Designing a minibinder against a Bacillaceae RPN8/RPN11 protein

The target is a Bacillaceae protein annotated as proteasome lid subunit RPN8/RPN11, or possibly one domain of it. The binding site takes in a helix with both hydrophobic and charged side chains, the adjacent strands and the flanking loops.

Target sequence: MAPAMGANGINDSLKNEAPPKDYKIKRDIYERIIAYCEKALPNEACGLLSEVGSVGSSIWPIKNESLNRNRFFMSVDAIKRAFYKMEEKGEHLSAIFHSHPSTPPIPSSYDIKNNPYRSLAYIIVSFYKGKADMACFKMDGKTIAPMKIIIIDD

The starting binder has 67 residues and three helices: NEERARRIAYLVLIALRLLYRRSRRRGRMSRSRIEELFDRALEIAERYADSPDFERVYRLLDRLASQ

In silico complex, binder last:
Amino acid sequence: MAPAMGANGINDSLKNEAPPKDYKIKRDIYERIIAYCEKALPNEACGLLSEVGSVGSSIWPIKNESLNRNRFFMSVDAIKRAFYKMEEKGEHLSAIFHSHPSTPPIPSSYDIKNNPYRSLAYIIVSFYKGKADMACFKMDGKTIAPMKIIIIDD
Amino acid sequence: NEERARRIAYLVLIALRLLYRRSRRRGRMSRSRIEELFDRALEIAERYADSPDFERVYRLLDRLASQ
Repeated sequence: MAPAMGANGINDSLKNEAPPKDYKIKRDIYERIIAYCEKALPNEACGLLSEVGSVGSSIWPIKNESLNRNRFFMSVDAIKRAFYKMEEKGEHLSAIFHSHPSTPPIPSSYDIKNNPYRSLAYIIVSFYKGKADMACFKMDGKTIAPMKIIIIDD
Repeated sequence: NEERARRIAYLVLIALRLLYRRSRRRGRMSRSRIEELFDRALEIAERYADSPDFERVYRLLDRLASQ
């Protein structure tokens, strides 16, 4: 009776804004993310993705400004420039990505704690044991859930 | 410092996503409209960068985007 208004109303609003359970991406973009991240080794790479019709369709590499090798940071100016280019192509921001040069594609506790990625898919590219791998996640508050990556062939 | 700058950049990304989704009409946004959206996003991000409650910040951004 009483808890219905206070406790669950926020969760219902957030569920109505919940992203889909999967992230669709064009094959060539999937491959370009990996190639970009591989070229940056041993450093972490990062950037943004944009979509058309719910399919990740463009990569926007962004310089990693972090002084910490185990972290990434994108400048606000670089984000702004990417946003201009997305709009020129008629595409919409859909994901943030970064790489783990030597750890599995699993969000660290720092990633979870400091980056509530509601509304954006969160992609990690890994080169753990020399094998390229990619995982995608959504975070809802402090809860993390994997998202399936669906590669779309042209 | 780097931690605060990181939070600002992240909040800008979230704000732009939310503001864009709320104003999603057919047609290309003008450069001046993009600048306006970016400036609003940055203002929100800087104001709330030190907030420990991202859920409240998200709700504030969502409400502002609906105006």

All structures and binding effects here are model predictions, so experiments could show something different. Each candidate is built on the best design so far, called the working design, and compared with it. Mutations are always in the binder.

The first candidate changes Phe38 to Trp in helix 2, and the predicted grip on the target loosens sharply. Phe38 rests against target Val76 and Lys80, whereas the Trp variant cannot be placed reliably on the target. The larger ring may not fit, though there is no dependable structure to confirm that.

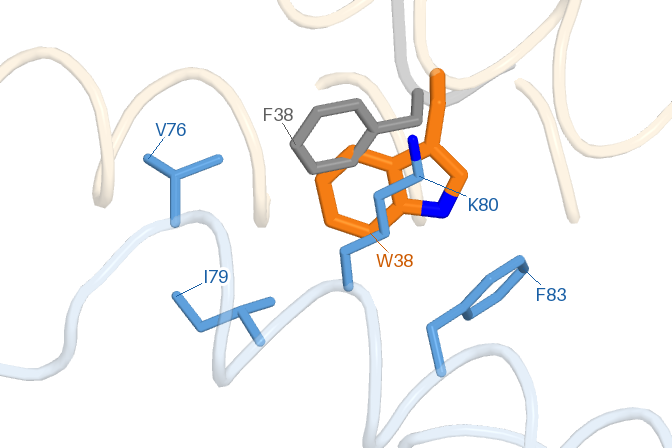
Phe38 to Trp near target Val76, Ile79, Lys80 and Phe83, with the old side chain gray, the new one orange and target residues blue. These views use one predicted model apiece and draw its polar contacts as dashes; the discussion ignores those that don't recur across predictions.

Glu35 to Ser, also in helix 2, seems to do little to predicted binding. Glu35 forms a salt bridge with target Lys80 and both touches and hydrogen bonds to target Tyr84. Ser keeps only a hydrogen bond to Lys80, while binder Tyr10 and Phe38 pick up contacts that may compensate. The working design keeps Glu.

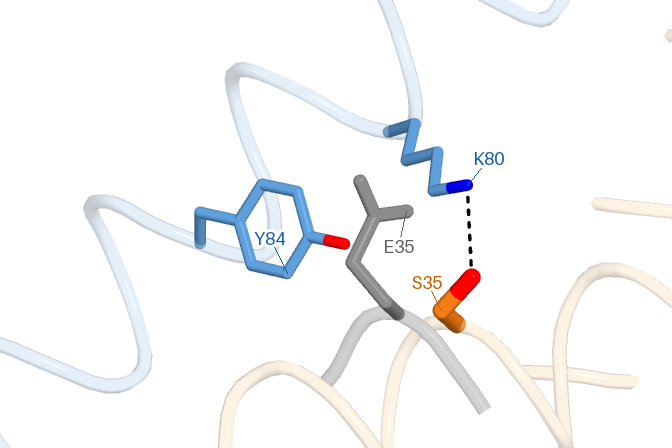
Glu35 to Ser, with target Lys80 and Tyr84.

With Phe38 to Ser in place, modeled binding is weaker than for the working design. Ser still reaches target Lys80 but loses Val76, and the binder shifts position. Taken with the Trp result, this suggests that the spot needs a hydrophobic side chain of about Phe's size.

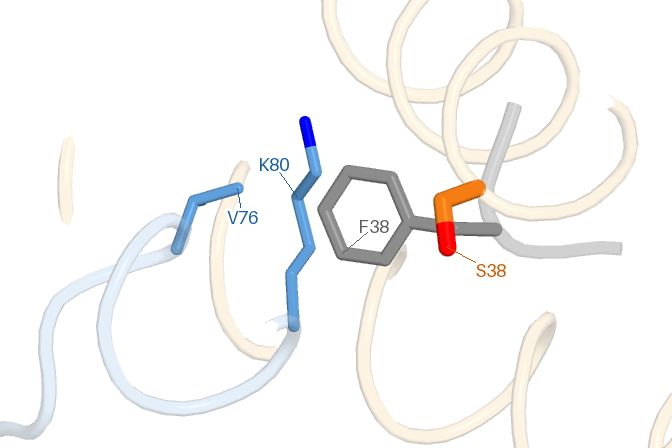
Phe38 to Ser, with target Val76 and Lys80.

With Ile8 to Met, Leu13 to Pro and Tyr20 to Thr, all in helix 1, the predicted hold loosens greatly. Ile8 only grazes target Val76, but Leu13 sits against target Leu48 and Ile79, and Tyr20 against target Phe83, Glu87 and His92. No trustworthy complex emerges for the variant. Proline disrupts helices and is the obvious suspect, although it is not tested alone.

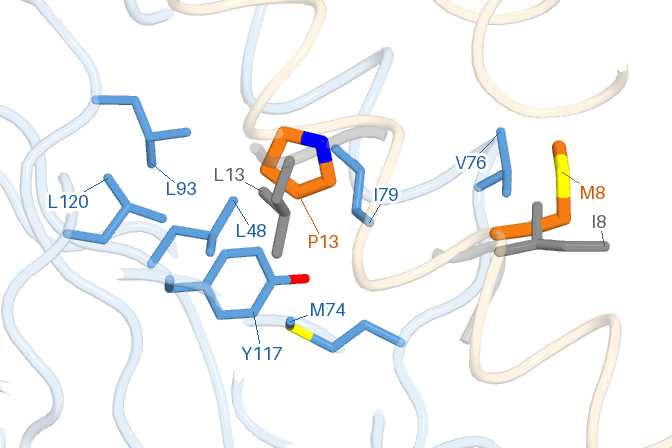
Leu13 to Pro and Ile8 to Met, with target residues including Leu48, Val76 and Ile79.

Val12 to Met in helix 1 is expected to lower affinity. Val12 lies at the fringe of target Val76 and Ile79, and Met makes fuller contact with Val76. That looks like a gain, so the contacts do not explain the loss.

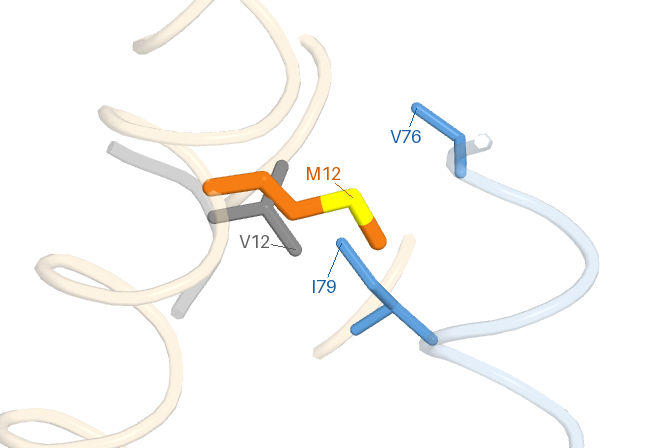
Val12 to Met, with target Val76 and Ile79.

The modeled complex suggests that Arg6 to Tyr, in helix 1, loosens binding. Arg6 lies against target Phe73 and Tyr110, hydrogen bonding to Tyr110 and the target's Phe72 backbone. Tyr keeps Phe73 but otherwise turns to target Ser66 and Arg71. The binder moves and its Glu2 loses hydrogen bonds to target Ser66 and Leu67, so the rigid ring may be displacing this end of the helix.

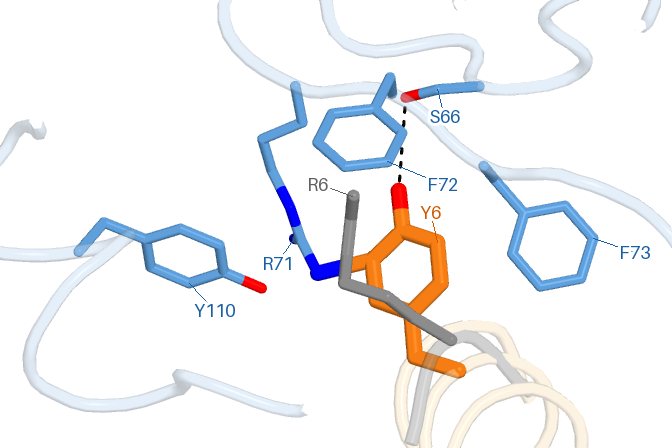
Arg6 to Tyr, with target Ser66, Arg71, Phe72, Phe73 and Tyr110.

The next candidate combines Glu2 to Ile, Tyr10 to Glu and Tyr20 to Phe, and its predicted grip loosens. Ile2 cannot make Glu2's side-chain hydrogen bonds to the target loop. Glu10 gives up Tyr10's packing against target Asn115 and Tyr117, and Phe20 keeps target Phe83 but loses Glu87 and His92. Any of these helix 1 losses could contribute.

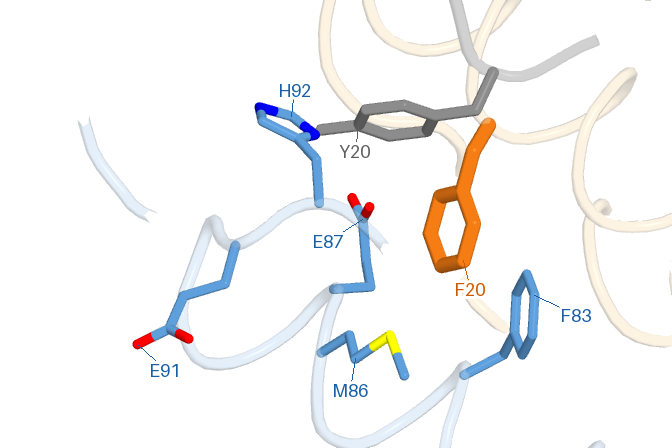
Tyr20 to Phe, with target Phe83, Met86, Glu87, Glu91 and His92.

Ile34 to Val in helix 2 seems to leave predicted binding much as it is. Both side chains touch target Phe83, Tyr84 and Glu87, so Ile's extra carbon appears dispensable. With no clear gain, Ile stays.

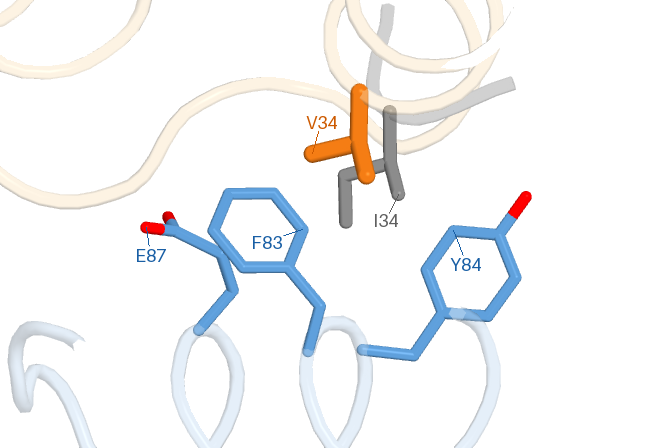
Ile34 to Val, with target Phe83, Tyr84 and Glu87.

With Ala5 to Leu in helix 1, computed binding is about the same as for the working design. Either residue rests on target Phe73. Some packing is gained elsewhere, while binder Glu3 loses its salt bridge to target Arg71, and these changes may cancel. Ala is retained.

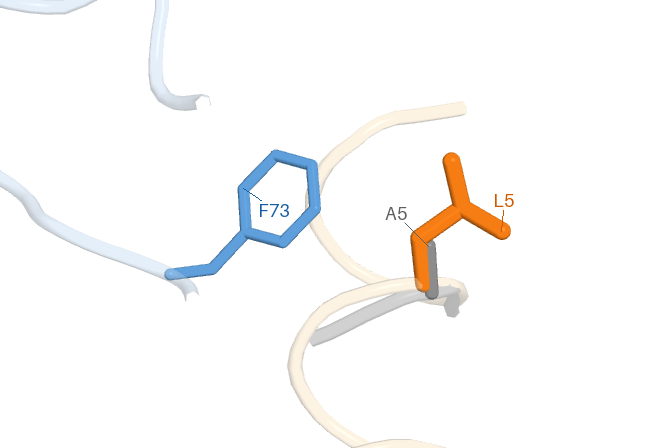
Ala5 to Leu, with target Phe73.

With Arg6 to Ala, Arg17 to Met and Tyr20 to Met, the predicted hold tightens greatly. Ala6 keeps target Phe73 while shedding Arg's hydrogen bonds. Arg17 hydrogen bonds to the backbone of target Leu93 and Ser119, whereas Met17 simply nestles against target Phe83, Leu93 and Leu120. Met20 keeps Phe83, and binder Leu13 now reaches Phe83 and Leu93 too.

Flexible, uncharged side chains plausibly suit this hydrophobic patch because they fill it without the cost of burying a charge. No single mutation can take the credit, and all three enter the working design.

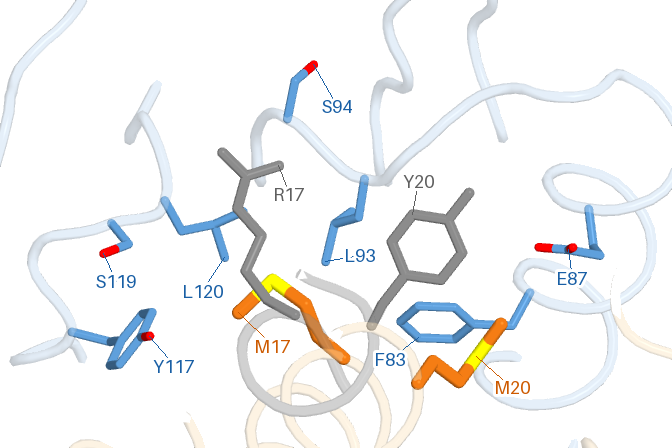
Arg17 to Met and Tyr20 to Met, with target residues including Phe83, Glu87, Leu93 and Leu120.

Ile34 to Lys is expected to lower affinity. Lys keeps Ile's contacts with target Tyr84 and Glu87 and adds a salt bridge to Glu87. However, binder Arg24 loses its own bridge to that residue, and binder Leu13 and Met17 come off target Phe83. The new charge seems to compete for an occupied partner, at some cost in packing.

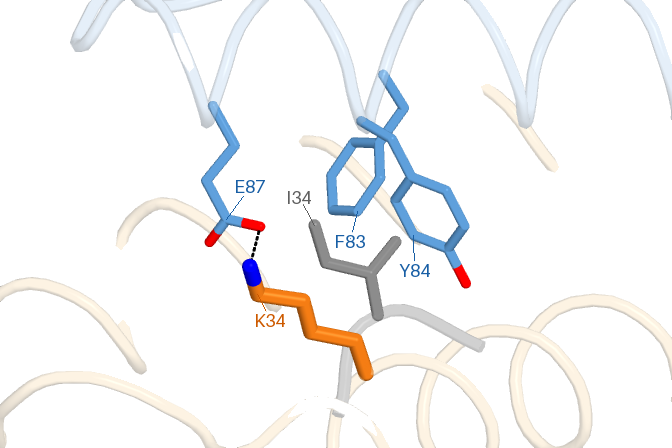
Ile34 to Lys, with target Phe83, Tyr84 and Glu87.

The model suggests that Glu2 to His, Arg24 to Gly and Glu35 to Leu together loosen binding considerably. His2 loses the hydrogen bonds to target Ser66 and Leu67. Gly24, in the loop after helix 1, gives up target Glu87 and His92, and Leu35 cannot pair with target Lys80. Since Ser at 35 is tolerated in the starting design, losing the Lys80 salt bridge is unlikely to be the whole explanation.

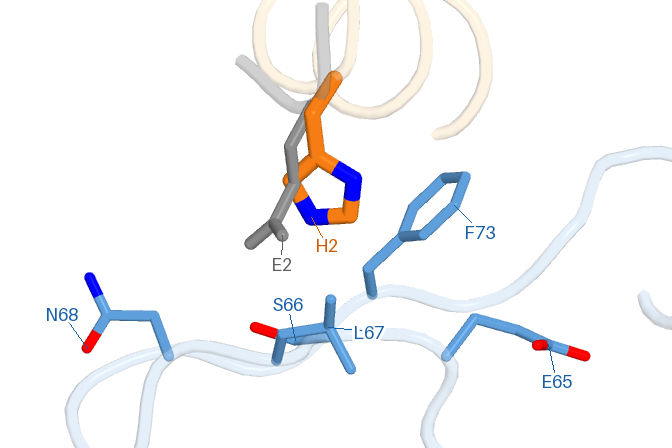
Glu2 to His, with target Glu65, Ser66, Leu67, Asn68 and Phe73.

For Val12 to Glu, Arg31 to Ser and Tyr58 to Phe, the predicted grip loosens drastically. In the working design, Val12 touches target Val76, Arg31 in helix 2 pairs with target Glu88, and Tyr58 in helix 3 hydrogen bonds to the target's Arg118 backbone. The variant has no reliable bound arrangement. A charge beside Val76, a missing positive charge and a missing hydroxyl are all possible causes.

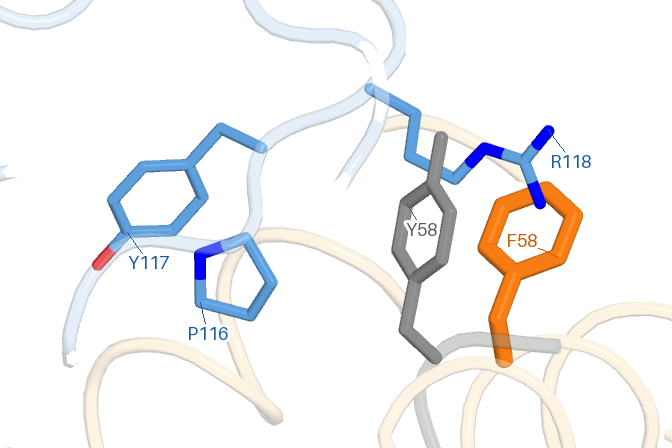
Tyr58 to Phe, with target Pro116, Tyr117 and Arg118.

Leu16 to Gly, Met17 to Arg and Met29 to Leu together seem to hurt predicted binding. Gly16 loses Leu's contact with target Phe83. Arg17 keeps Met's partners and adds hydrogen bonds to target Ser119, but brings a charge back to the hydrophobic patch. Leu29, in the loop, holds target Glu87 just as Met does, which makes the helix 1 mutations the likelier causes.

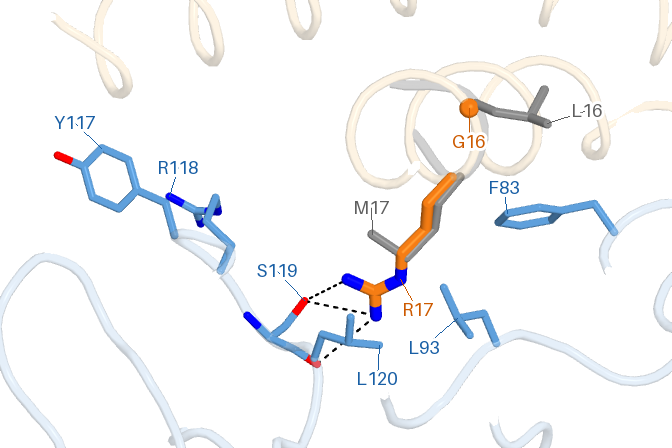
Met17 to Arg and Leu16 to Gly, with target residues including Phe83, Leu93, Ser119 and Leu120.

With Glu2 to Phe, Leu16 to Tyr and Leu18 to Phe in place, modeled binding is much weaker. Phe2 touches target Leu67 but loses Glu's hydrogen bonds. Tyr16 still meets target Phe83, and position 18 has no lasting target contact either way. Binder Leu13 and Met17 both lose some packing, so the added bulk may keep helix 1 from seating properly.

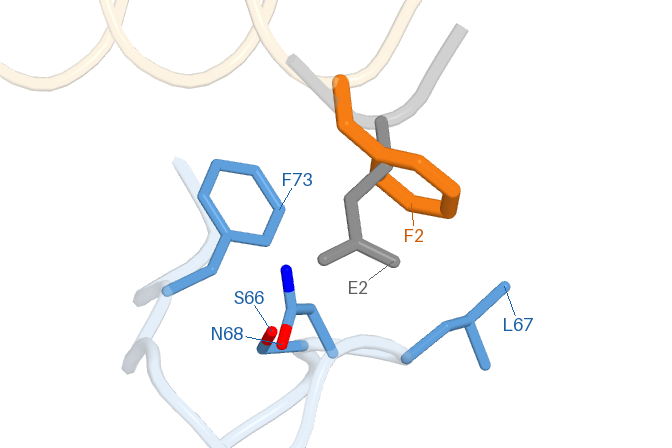
Glu2 to Phe, with target Ser66, Leu67, Asn68 and Phe73.

With Tyr10 to Gln, the predicted hold tightens. Tyr10 leans on target Asn115, while Gln hydrogen bonds to the backbone of target Asn114. In helix 3, binder Tyr58 gains a hydrogen bond to the target's Pro116 backbone and binder Asp62 a salt bridge to target Arg118, although binder Leu13 loses some packing. Gln's amide can donate a hydrogen bond, which may suit this loop better than a bulky ring or the Glu tried earlier. Gln10 joins the working design.

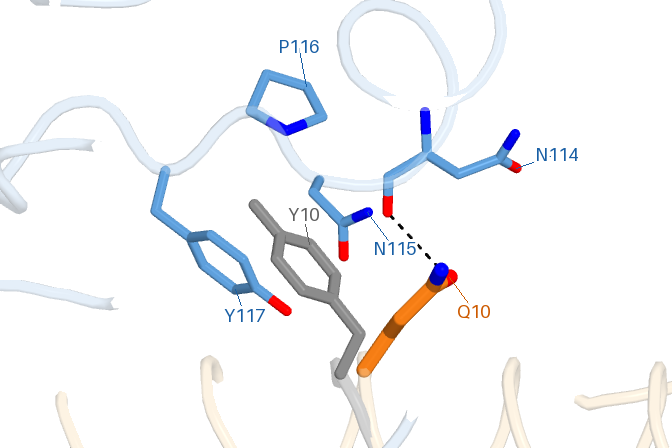
Tyr10 to Gln, with target Asn114, Asn115, Pro116 and Tyr117.

Val12 to Ile, Met17 to Arg and Glu55 to Asp are together expected to lower affinity sharply. Ile12 touches target Val76 as Val does, and position 55 in helix 3 stays clear of the target. Arg17 trades Met's contact with target Leu93 for Ser119, and binder Leu13 leaves target Phe83. This fits a preference for Met at 17 without proving it.

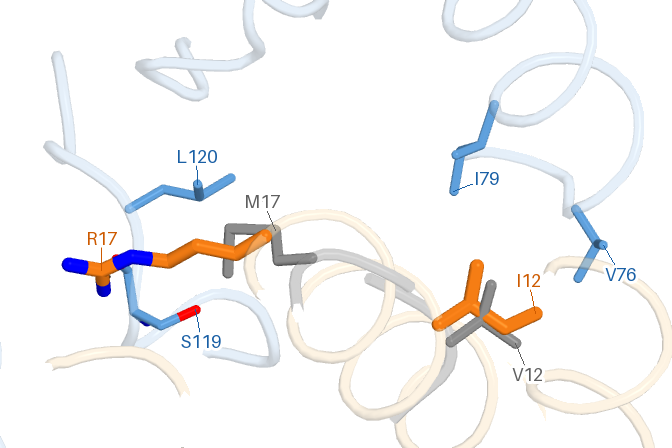
Met17 to Arg and Val12 to Ile, with target Val76, Ile79, Ser119 and Leu120 and the old binder laid onto the new pose.

The modeled complex suggests that Val12 to Ile, Ile14 to Val and Glu35 to Asp loosen binding greatly. Ile12 adds contact with target Ile79, Val14 sits more firmly on target Tyr117, and Asp35 preserves the bonds to target Lys80 and Tyr84. These contacts do not account for the drop, though every replacement of Val12 so far has come with weaker predicted binding.

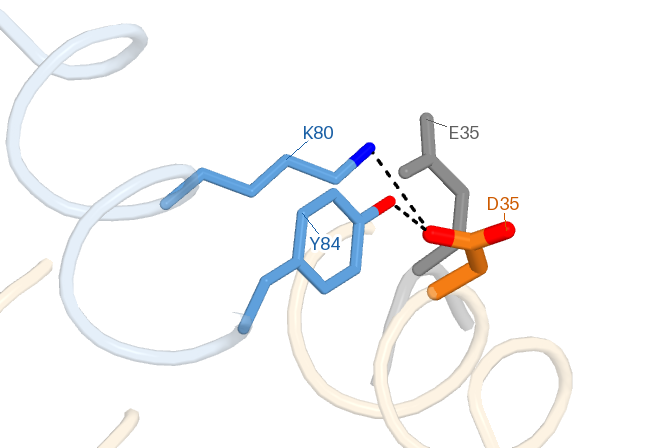
Glu35 to Asp, with target Lys80 and Tyr84.

With Leu16 to Gly alone, the predicted grip loosens sharply. Leu16 lies against target Phe83, which Gly hardly reaches, and binder Arg24 and Met29 both let go of target Glu87. Glycine probably removes useful packing while also making helix 1 less stable.

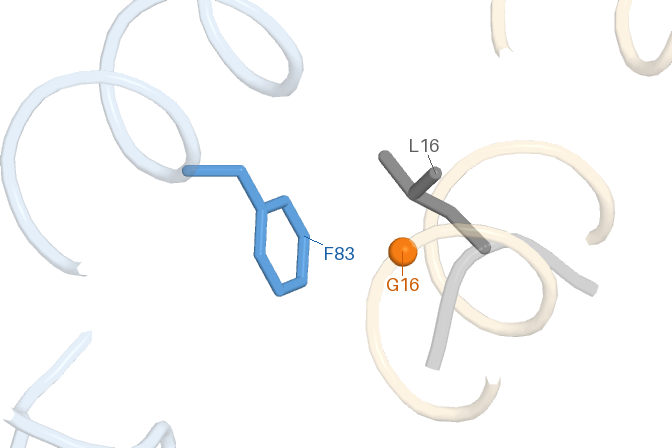
Leu16 to Gly, with target Phe83.

The best design overall carries Arg6 to Ala, Tyr10 to Gln, Arg17 to Met and Tyr20 to Met. It has a confidently modeled interface and is predicted to bind far better than the start.

Final sequence: NEERAARIAQLVLIALMLLMRRSRRRGRMSRSRIEELFDRALEIAERYADSPDFERVYRLLDRLASQ

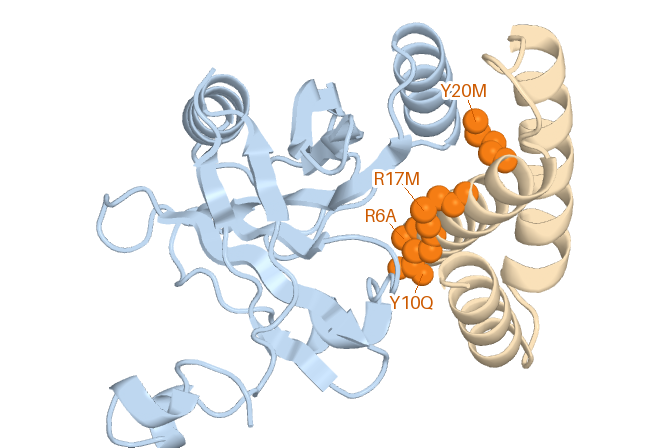
The whole final complex, with the target pale blue, the binder pale orange and side chains that differ from the start as orange spheres.

The predictions favor a hydrophobic center, with binder Leu13, Leu16, Met17 and Met20 covering target Ile79, Phe83, Leu93 and Leu120. Beside it, binder Val12 and Phe38 meet target Val76, where size appears to matter. Binder position 34 takes Ile or Val, and position 5 takes Ala or Leu. The support for Ala6, Met17 and Met20 applies to them as a set.

Around that center, the models favor polar partners, most clearly binder Gln10 for the target's Asn114 backbone. Binder Glu2 meets target Ser66, binder Arg24 and Arg31 pair with target Glu87 and Glu88, and binder Tyr58 and Asp62 hold the target loop from Pro116 to Arg118, though none of these is tested alone. Binder Glu35 pairs with target Lys80, but Ser serves about as well in the starting design.

The predictions argue against Gly at binder position 16, Trp or Ser at 38, Met at 12, Tyr at 6 and Lys at 34, and less directly against Pro at 13 and Arg at 17. An added contact or salt bridge does not reliably improve predicted binding, so check what the rest of the interface gives up to make it.